# Reshaping a nanobody against a Methanosphaera helix-turn-helix regulator

The starting design is a 115-residue nanobody (VHH) that rests against its target, a helix-turn-helix transcriptional regulator from an unclassified Methanosphaera, using both its CDR loops and its framework.

Target sequence: MKRDDEIFENWGGPDCPIDATLELIGRKWVIAIIRDMFLGCKHFNEFKKNKRNLSNSVLSDTLKFMEEQGLIEKKVSDNNSRHNTEYYLTEKAKKLNVIIYDMLLYGLDVLNCDYDKIDDFQNRMKKGYGELLKIE

Starting nanobody: QVQLVESGGALVQPGGSLRLSCAASGFTSRILMMRWYRQAPGKEREWVAGMNALLGYPSYEDSVKGRFTISRDDARNTVYLQMNSLKPEDTAVYYCNVEAARDYWGQGTQVTVSS

This is the structural model for those sequences.
């Protein structure tokens, strides 16, 4: 029977569950795009809102990576039209909802994201995102 | 019974303007997205503009950006598409689409841009 100190010796690297998750969602924009898809976005230009440094080539590469990793599915209405391409979350990606919600809580509680301009902002954000991310 | 009723389609000269309306009723689930699509004769239906229901952020297909504006009136449950600087290539049947638990479509309204 292994002791706890033996299990955590040299913990890290590609077999570490945390590092494995970081390889998936630690790529820039991945979590932001998944958040947007929970909000209903599915067309290429719908993902570009409020992402100032997101070029078309970076967005295209990111969506390709997410498809290759099984986070999204691409549906193409014909063989040559990217403006009719739609992107949908897979069941694998939908399980990231709790992580995205905890990121919201951290932003609200620790980073003091700019919420003092609106009455009851924290409660409205927690309730709204709780519903959209299907928490509980 | 979900209903989407489009109106405002017309014949207009190049350079003109139109405002399309889509009155939505009967929804029992949260609306996620409100979108406009169009379909020209012999072509596939294509996405034109969209608006996230919670945050109200608009987005546009590149060919209409700067000319078309999507907006809404929450009090009337109505989505609008303001179309300015219309071109003959904007000629199409325009469809209102609302995404909630599933996609709902209106019947379409004809826009014709011609001399």

Numbering runs sequentially along each chain and follows no antibody scheme. In CDR1, binder R35 hydrogen-bonds to the backbone of target G40, lies against K42 and H43, and forms a salt bridge with target E46. The binder's framework aromatics Y37 and W47 also meet target H43. In CDR2, binder N52, L54 and Y57 reach target L39, L132 and K49, respectively. Further salt bridges join binder R30 to target E131 and binder D103, in CDR3, to target K42.

All structures and changes in binding described here are predictions, not measurements. Each variant is built from and compared with the parent, meaning the best design so far.

## 1. L32D

The L32D variant is predicted to associate with the target less readily than the parent. Binder L32, in CDR1, only grazes target L39, G40 and L132, and aspartate keeps just a faint contact with L39. A carboxylate is probably poorly accommodated beside these nonpolar residues. The starting design remains the parent.

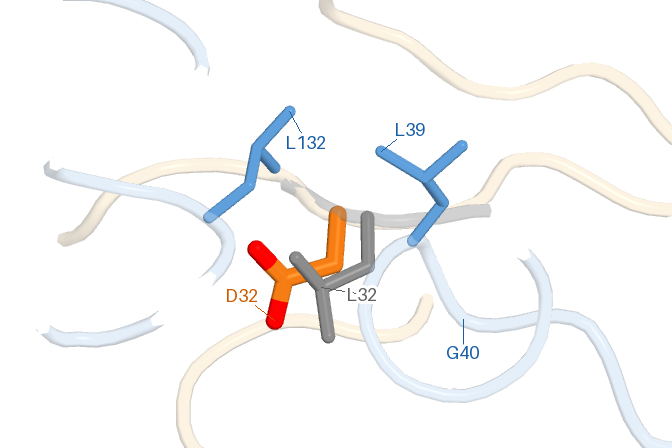
L32D near target L39, G40 and L132, with the old side chain gray, the new one orange and target residues blue. These views use one predicted model apiece and draw its polar contacts as dashes; the text goes by what most predictions agree on, which may be fewer bonds.

## 2. S59G+D103W

Should S59G+D103W be adopted, the target is expected to be held far more weakly. In the parent, binder S59 rests against target E46, and binder D103 pairs with target K42. Glycine removes a side chain and tryptophan replaces a complementary charge with bulk. Either could hurt, but the variant cannot be placed reliably on the target, so its contacts are unknown.

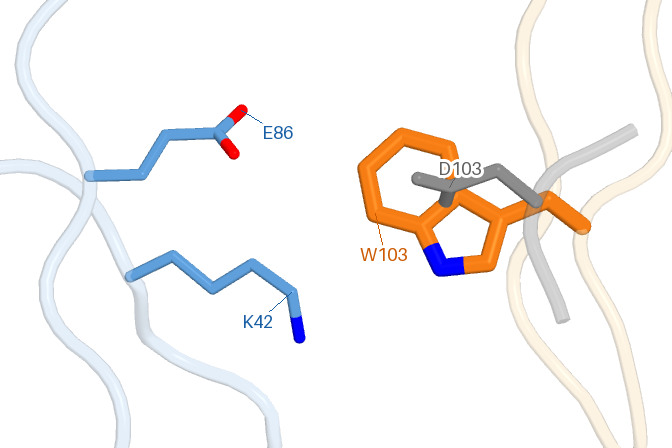
D103W with target K42 and E86.

## 3. Y57T+S59D

Against the target, the Y57T+S59D form is predicted to perform far worse than the parent. No dependable bound arrangement emerges. Threonine lacks the ring that binder Y57 lays against target K49, while aspartate at binder position 59 would put a negative charge beside target E46. Lost packing and repulsion are both plausible causes.

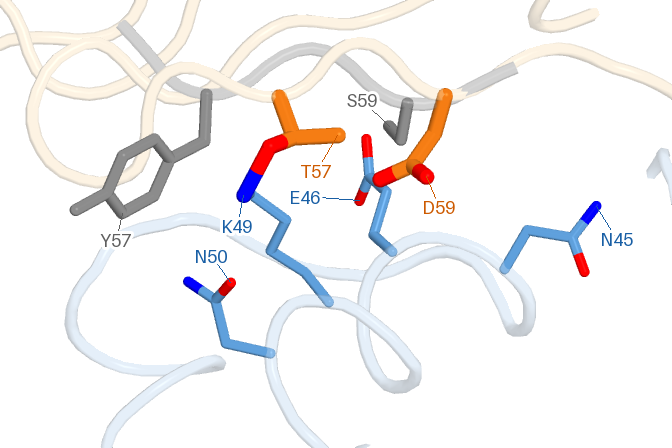
Y57T+S59D with target N45, E46, K49 and N50.

## 4. N52Q+P58T

The pair N52Q+P58T outperforms the parent in predicted binding. Binder Q52 keeps the hydrogen bond to the backbone of target L39 and, being a methylene longer, also nestles against that residue. Binder T58, like the proline, only brushes target K49. Elsewhere, binder L54 gains contact with target G128, and binder E44 loses its hydrogen bond to target S77. The closer fit at L39 may explain the gain, though neither substitution is tested alone. Both are carried forward.

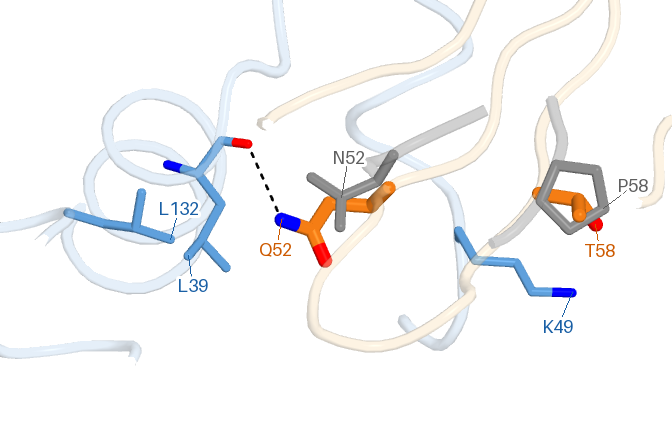
N52Q+P58T with target L39, K49 and L132.

## 5. R35Y+E99Y

Predicted affinity after R35Y+E99Y is greatly reduced. Binder E99 merely skims target G40 and K42, whereas binder R35 ties the target's G40 backbone, H43 and E46 together. Tyrosine cannot reproduce that salt bridge to E46, which makes R35Y the likelier culprit, but the variant yields no trustworthy complex to inspect.

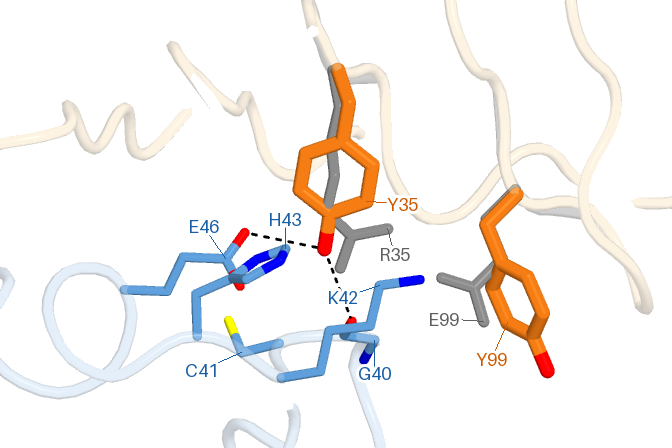
R35Y+E99Y with target G40, C41, K42, H43 and E46.

## 6. M33R+R35D

The M33R+R35D variant is computed to associate less readily than the parent. Binder M33 originally leans on target G40. Arginine there takes over the G40 backbone hydrogen bond and the salt bridge to target E46, while binder D35 scarcely reaches target H43. The nanobody shifts, and its Y37 leaves H43 to hydrogen-bond with target E86. Relocating the arginine apparently preserves its polar partners at the expense of the surrounding fit.

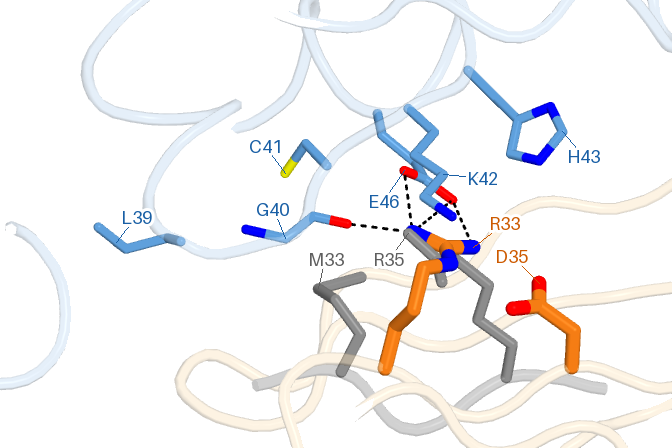
M33R+R35D with target G40, K42, H43 and E46.

## 7. M33A

With M33A, the target is predicted to be held far more weakly. Alanine hardly reaches target G40, which the methionine covers. Target H43 also loses its packing with binder R35 and its hydrogen bond with binder Y37, and new contacts from binder R30 and E44 do not compensate. This single substitution suggests that M33 helps seat its neighbours as well as touching the target itself.

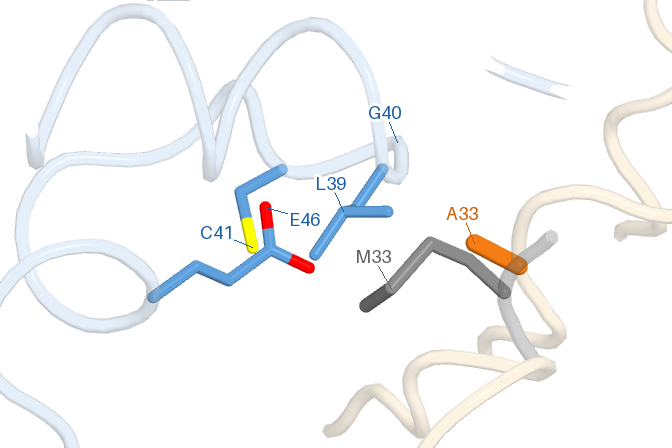
M33A with target L39, G40, C41 and E46.

## 8. L32F+R35Y

The L32F+R35Y form performs far worse than the parent in the predictions. In this parent, binder L32 lies against target G40 and L132, but the variant has no reliable placement for comparison. R35Y has now fared badly with different partners, which points toward the loss of the binder arginine's interactions without isolating it.

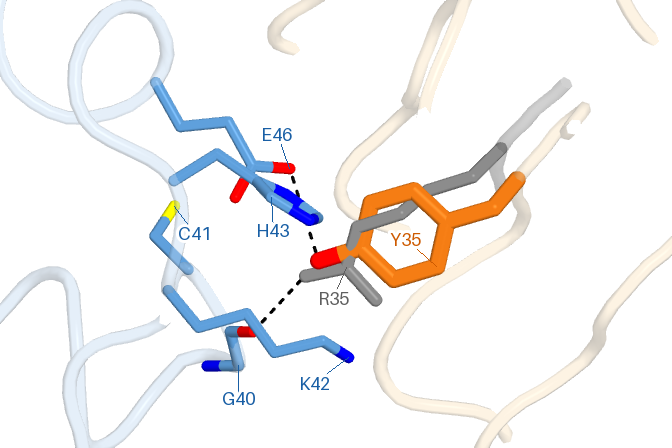
R35Y with target G40, C41, K42, H43 and E46.

## 9. L32F+Y57T

The combination L32F+Y57T underperforms the parent in modelled binding. Binder F32 keeps contact with target L132 but gives up G40. Binder T57 still meets target K49 but loses N50, which the tyrosine reaches in this parent. Each position covers less of the target, and either loss could account for the decline.

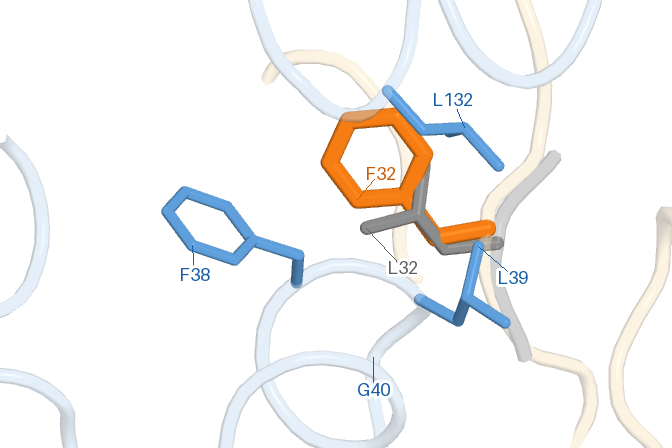
L32F with target F38, L39, G40 and L132.

## 10. R30P

Predicted affinity after R30P is improved. Binder R30 forms a salt bridge with target E131 and touches L132, whereas proline simply rests against E131. Binder L55 gains contact with target L39, although several interactions disappear, including binder Q52's hydrogen bond to that residue.

The contacts alone do not explain the gain. Exposed salt bridges often contribute little because water competes for both charges, and proline may steady CDR1 by restricting its backbone. R30P joins the parent.

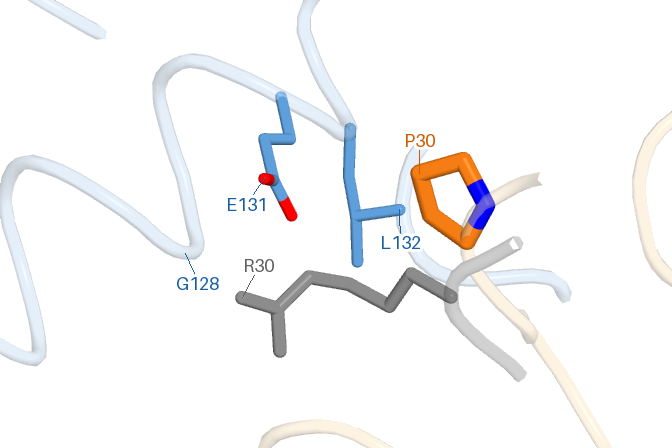
R30P with target G128, E131 and L132.

## 11. L32I+L54F

The L32I+L54F variant is expected to associate more readily than the parent. Binder F54 retains leucine's contacts with target G128, Y129 and L132 and extends to M125. Because glycine has no side chain, G128 plausibly leaves room on this helix for a flat ring. Binder I32 keeps target L132 while releasing L39 and G40, and binder Q52 regains its hydrogen bond to L39. Broader coverage of the helix is an attractive explanation, but the credit belongs to the pair. Both are carried forward.

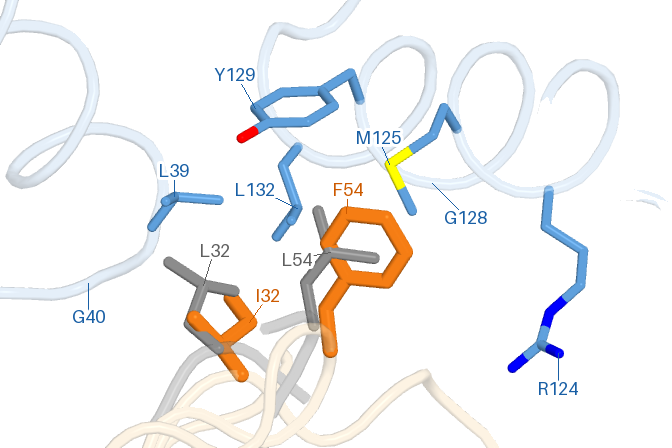
L32I+L54F with target L39, G40, M125, G128, Y129 and L132.

## 12. I32E+Y57R

Should I32E+Y57R be adopted, the predicted hold on the target becomes far weaker. Glutamate at binder position 32 loses close contact with target L132, recalling the earlier aspartate. Binder R57 moves from target K49 to N50 and approaches the target's own R35, a like charge. Both substitutions look chemically mismatched, and a new salt bridge between binder E99 and target K42 does not rescue them.

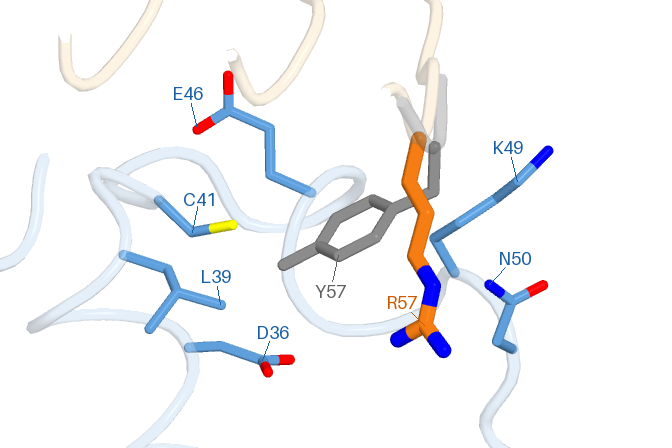
Y57R with target D36, L39, K49 and N50.

## 13. I32L+Y57R

Against the target, the I32L+Y57R form is computed to perform far worse than the parent. The restored binder L32 touches target G40 in place of L132. Binder R57 reaches target K49 and N50 but again sits near target R35, and binder Q52 loses its backbone hydrogen bond to target L39. Since leucine serves in earlier parents, suspicion falls mainly on the arginine.

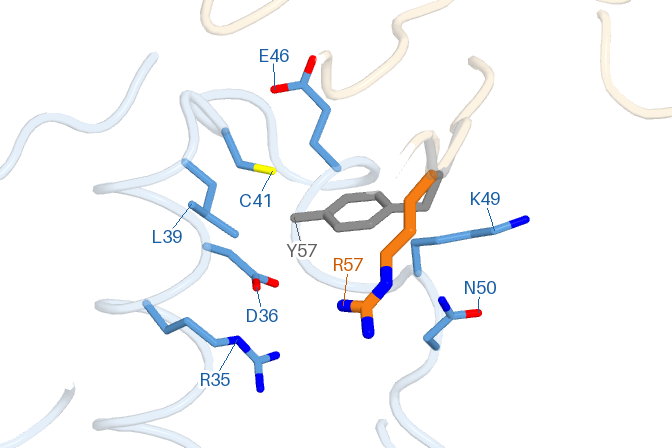
Y57R with target R35, L39, K49 and N50.

## 14. R35V+D103K

The pair R35V+D103K falls far short of the parent in predicted binding. Binder V35 makes no lasting contact, forfeiting arginine's bonds to target G40 and E46. Binder K103 finds a salt bridge with target E86, but it places a positive charge beside target K42, the aspartate's former partner. The new pairing seems too small a return for these losses.

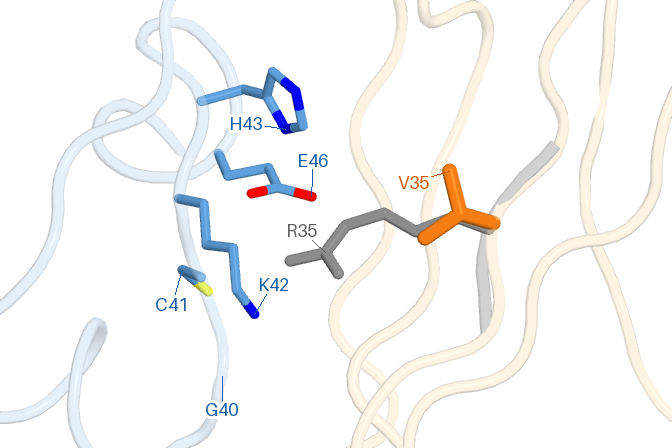
R35V with target G40, C41, K42, H43 and E46.

## 15. Q52S+A53V

Computed affinity after Q52S+A53V is reduced. Serine at binder position 52 loses both the hydrogen bond and the packing with target L39, probably because it is too short. Binder position 53 makes no persistent contact as alanine or valine, though an indirect effect on the loop remains possible.

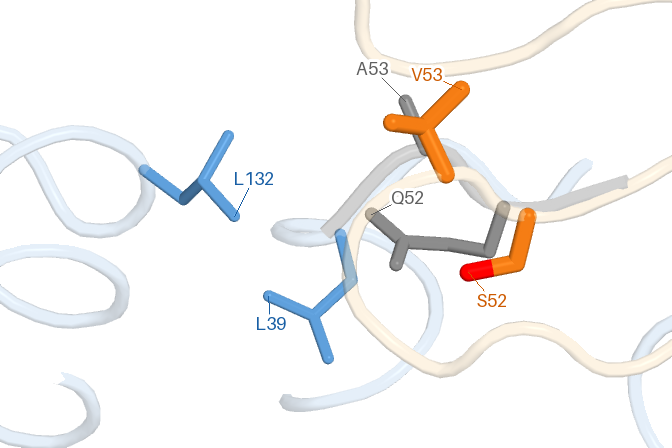
Q52S+A53V with target L39 and L132.

## 16. M33Y+F54V

The M33Y+F54V variant is predicted to associate far less readily than the parent. Binder Y33 spreads from target G40 onto L39 and C41, while binder V54 gives up target M125 and Y129. Contacts also vanish between binder I32 and target L132, and between binder R35 and target H43. Tyrosine may crowd its neighbours, valine may cover too little of the helix, or both.

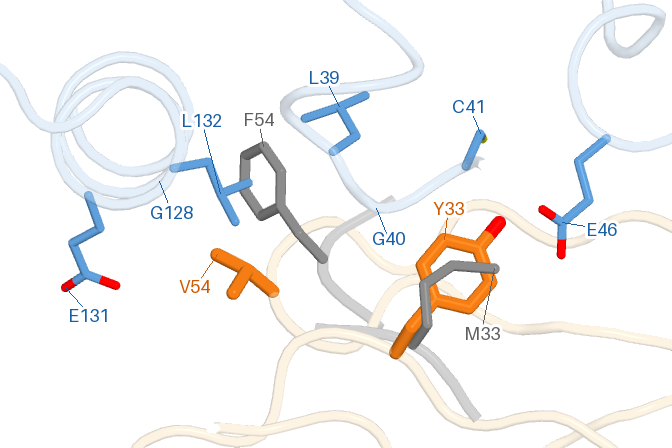
M33Y+F54V with target L39, G40, C41, G128 and L132.

## 17. Y57R+D103E

With Y57R+D103E, the target is expected to be held more weakly. Binder E103 preserves the salt bridge to target K42. Binder R57 again trades target K49 for N50 and nears target R35, while binder Q52 lets go of target L39. The trouble therefore seems to lie in CDR2.

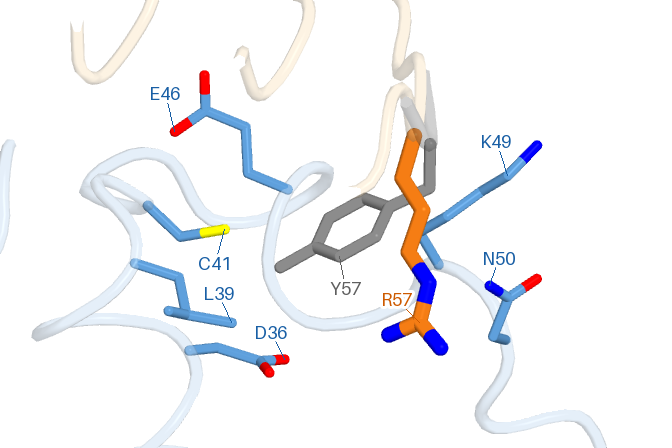
Y57R with target D36, E46, K49 and N50.

## 18. Y57R

On its own, Y57R is predicted to perform far worse than the parent. The binder's tyrosine contact with target K49 gives way to an arginine against N50 and close to target R35. Binder Q52 loses its hydrogen bond, and a new one from the backbone of binder T58 to target K49 does not compensate. This isolates Y57R as harmful, probably through repulsion and loss of the ring. The milder decline in variant 17 hints that D103E softens the damage in that background.

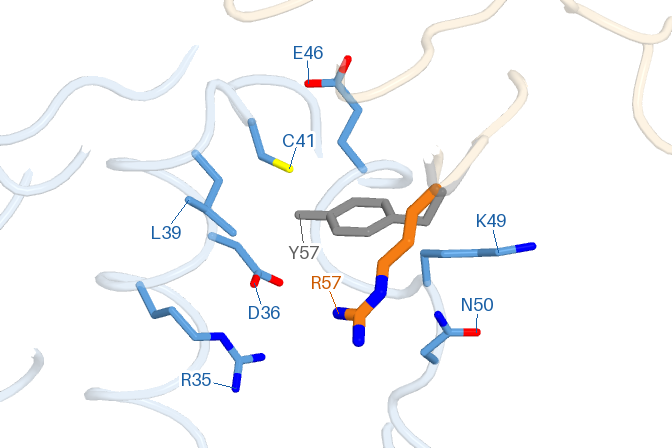
Y57R with target R35, D36, L39, K49 and N50.

## The best design and what the target wants

The best design is variant 11, which carries R30P+L32I+N52Q+L54F+P58T. It is predicted to bind far better than the starting nanobody, and its interface is modelled with confidence.

Final nanobody: QVQLVESGGALVQPGGSLRLSCAASGFTSPIIMMRWYRQAPGKEREWVAGMQAFLGYTSYEDSVKGRFTISRDDARNTVYLQMNSLKPEDTAVYYCNVEAARDYWGQGTQVTVSS

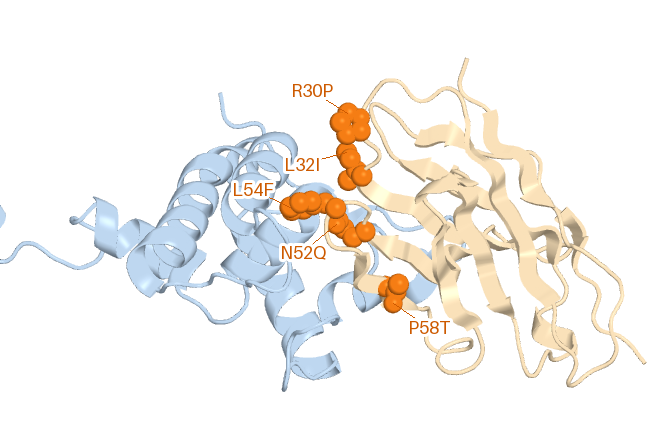
The whole final complex, with the target pale blue, the binder pale orange and side chains that differ from the start as orange spheres.

Around target G40 to E46, the predictions favor keeping the original core: binder R35 for its backbone hydrogen bond and salt bridge, M33 beside it, and the aromatics Y37 and W47 against target H43. They also favor an acidic side chain at binder position 103, facing target K42.

Along the target helix from M125 to L132, they favor nonpolar binder residues, with proline at 30 nearby and isoleucine at 32 paired with phenylalanine at 54. In the binder's CDR2, they favor glutamine at 52 reaching target L39, introduced together with threonine at 58, and tyrosine at 57 against target K49.

The clearest things to avoid in the binder are trimming M33 to alanine and placing arginine at 57, near target R35. Acidic residues at 32 also fare poorly in the predictions, as does every combination that replaces binder R35 or S59 or removes the negative charge at 103.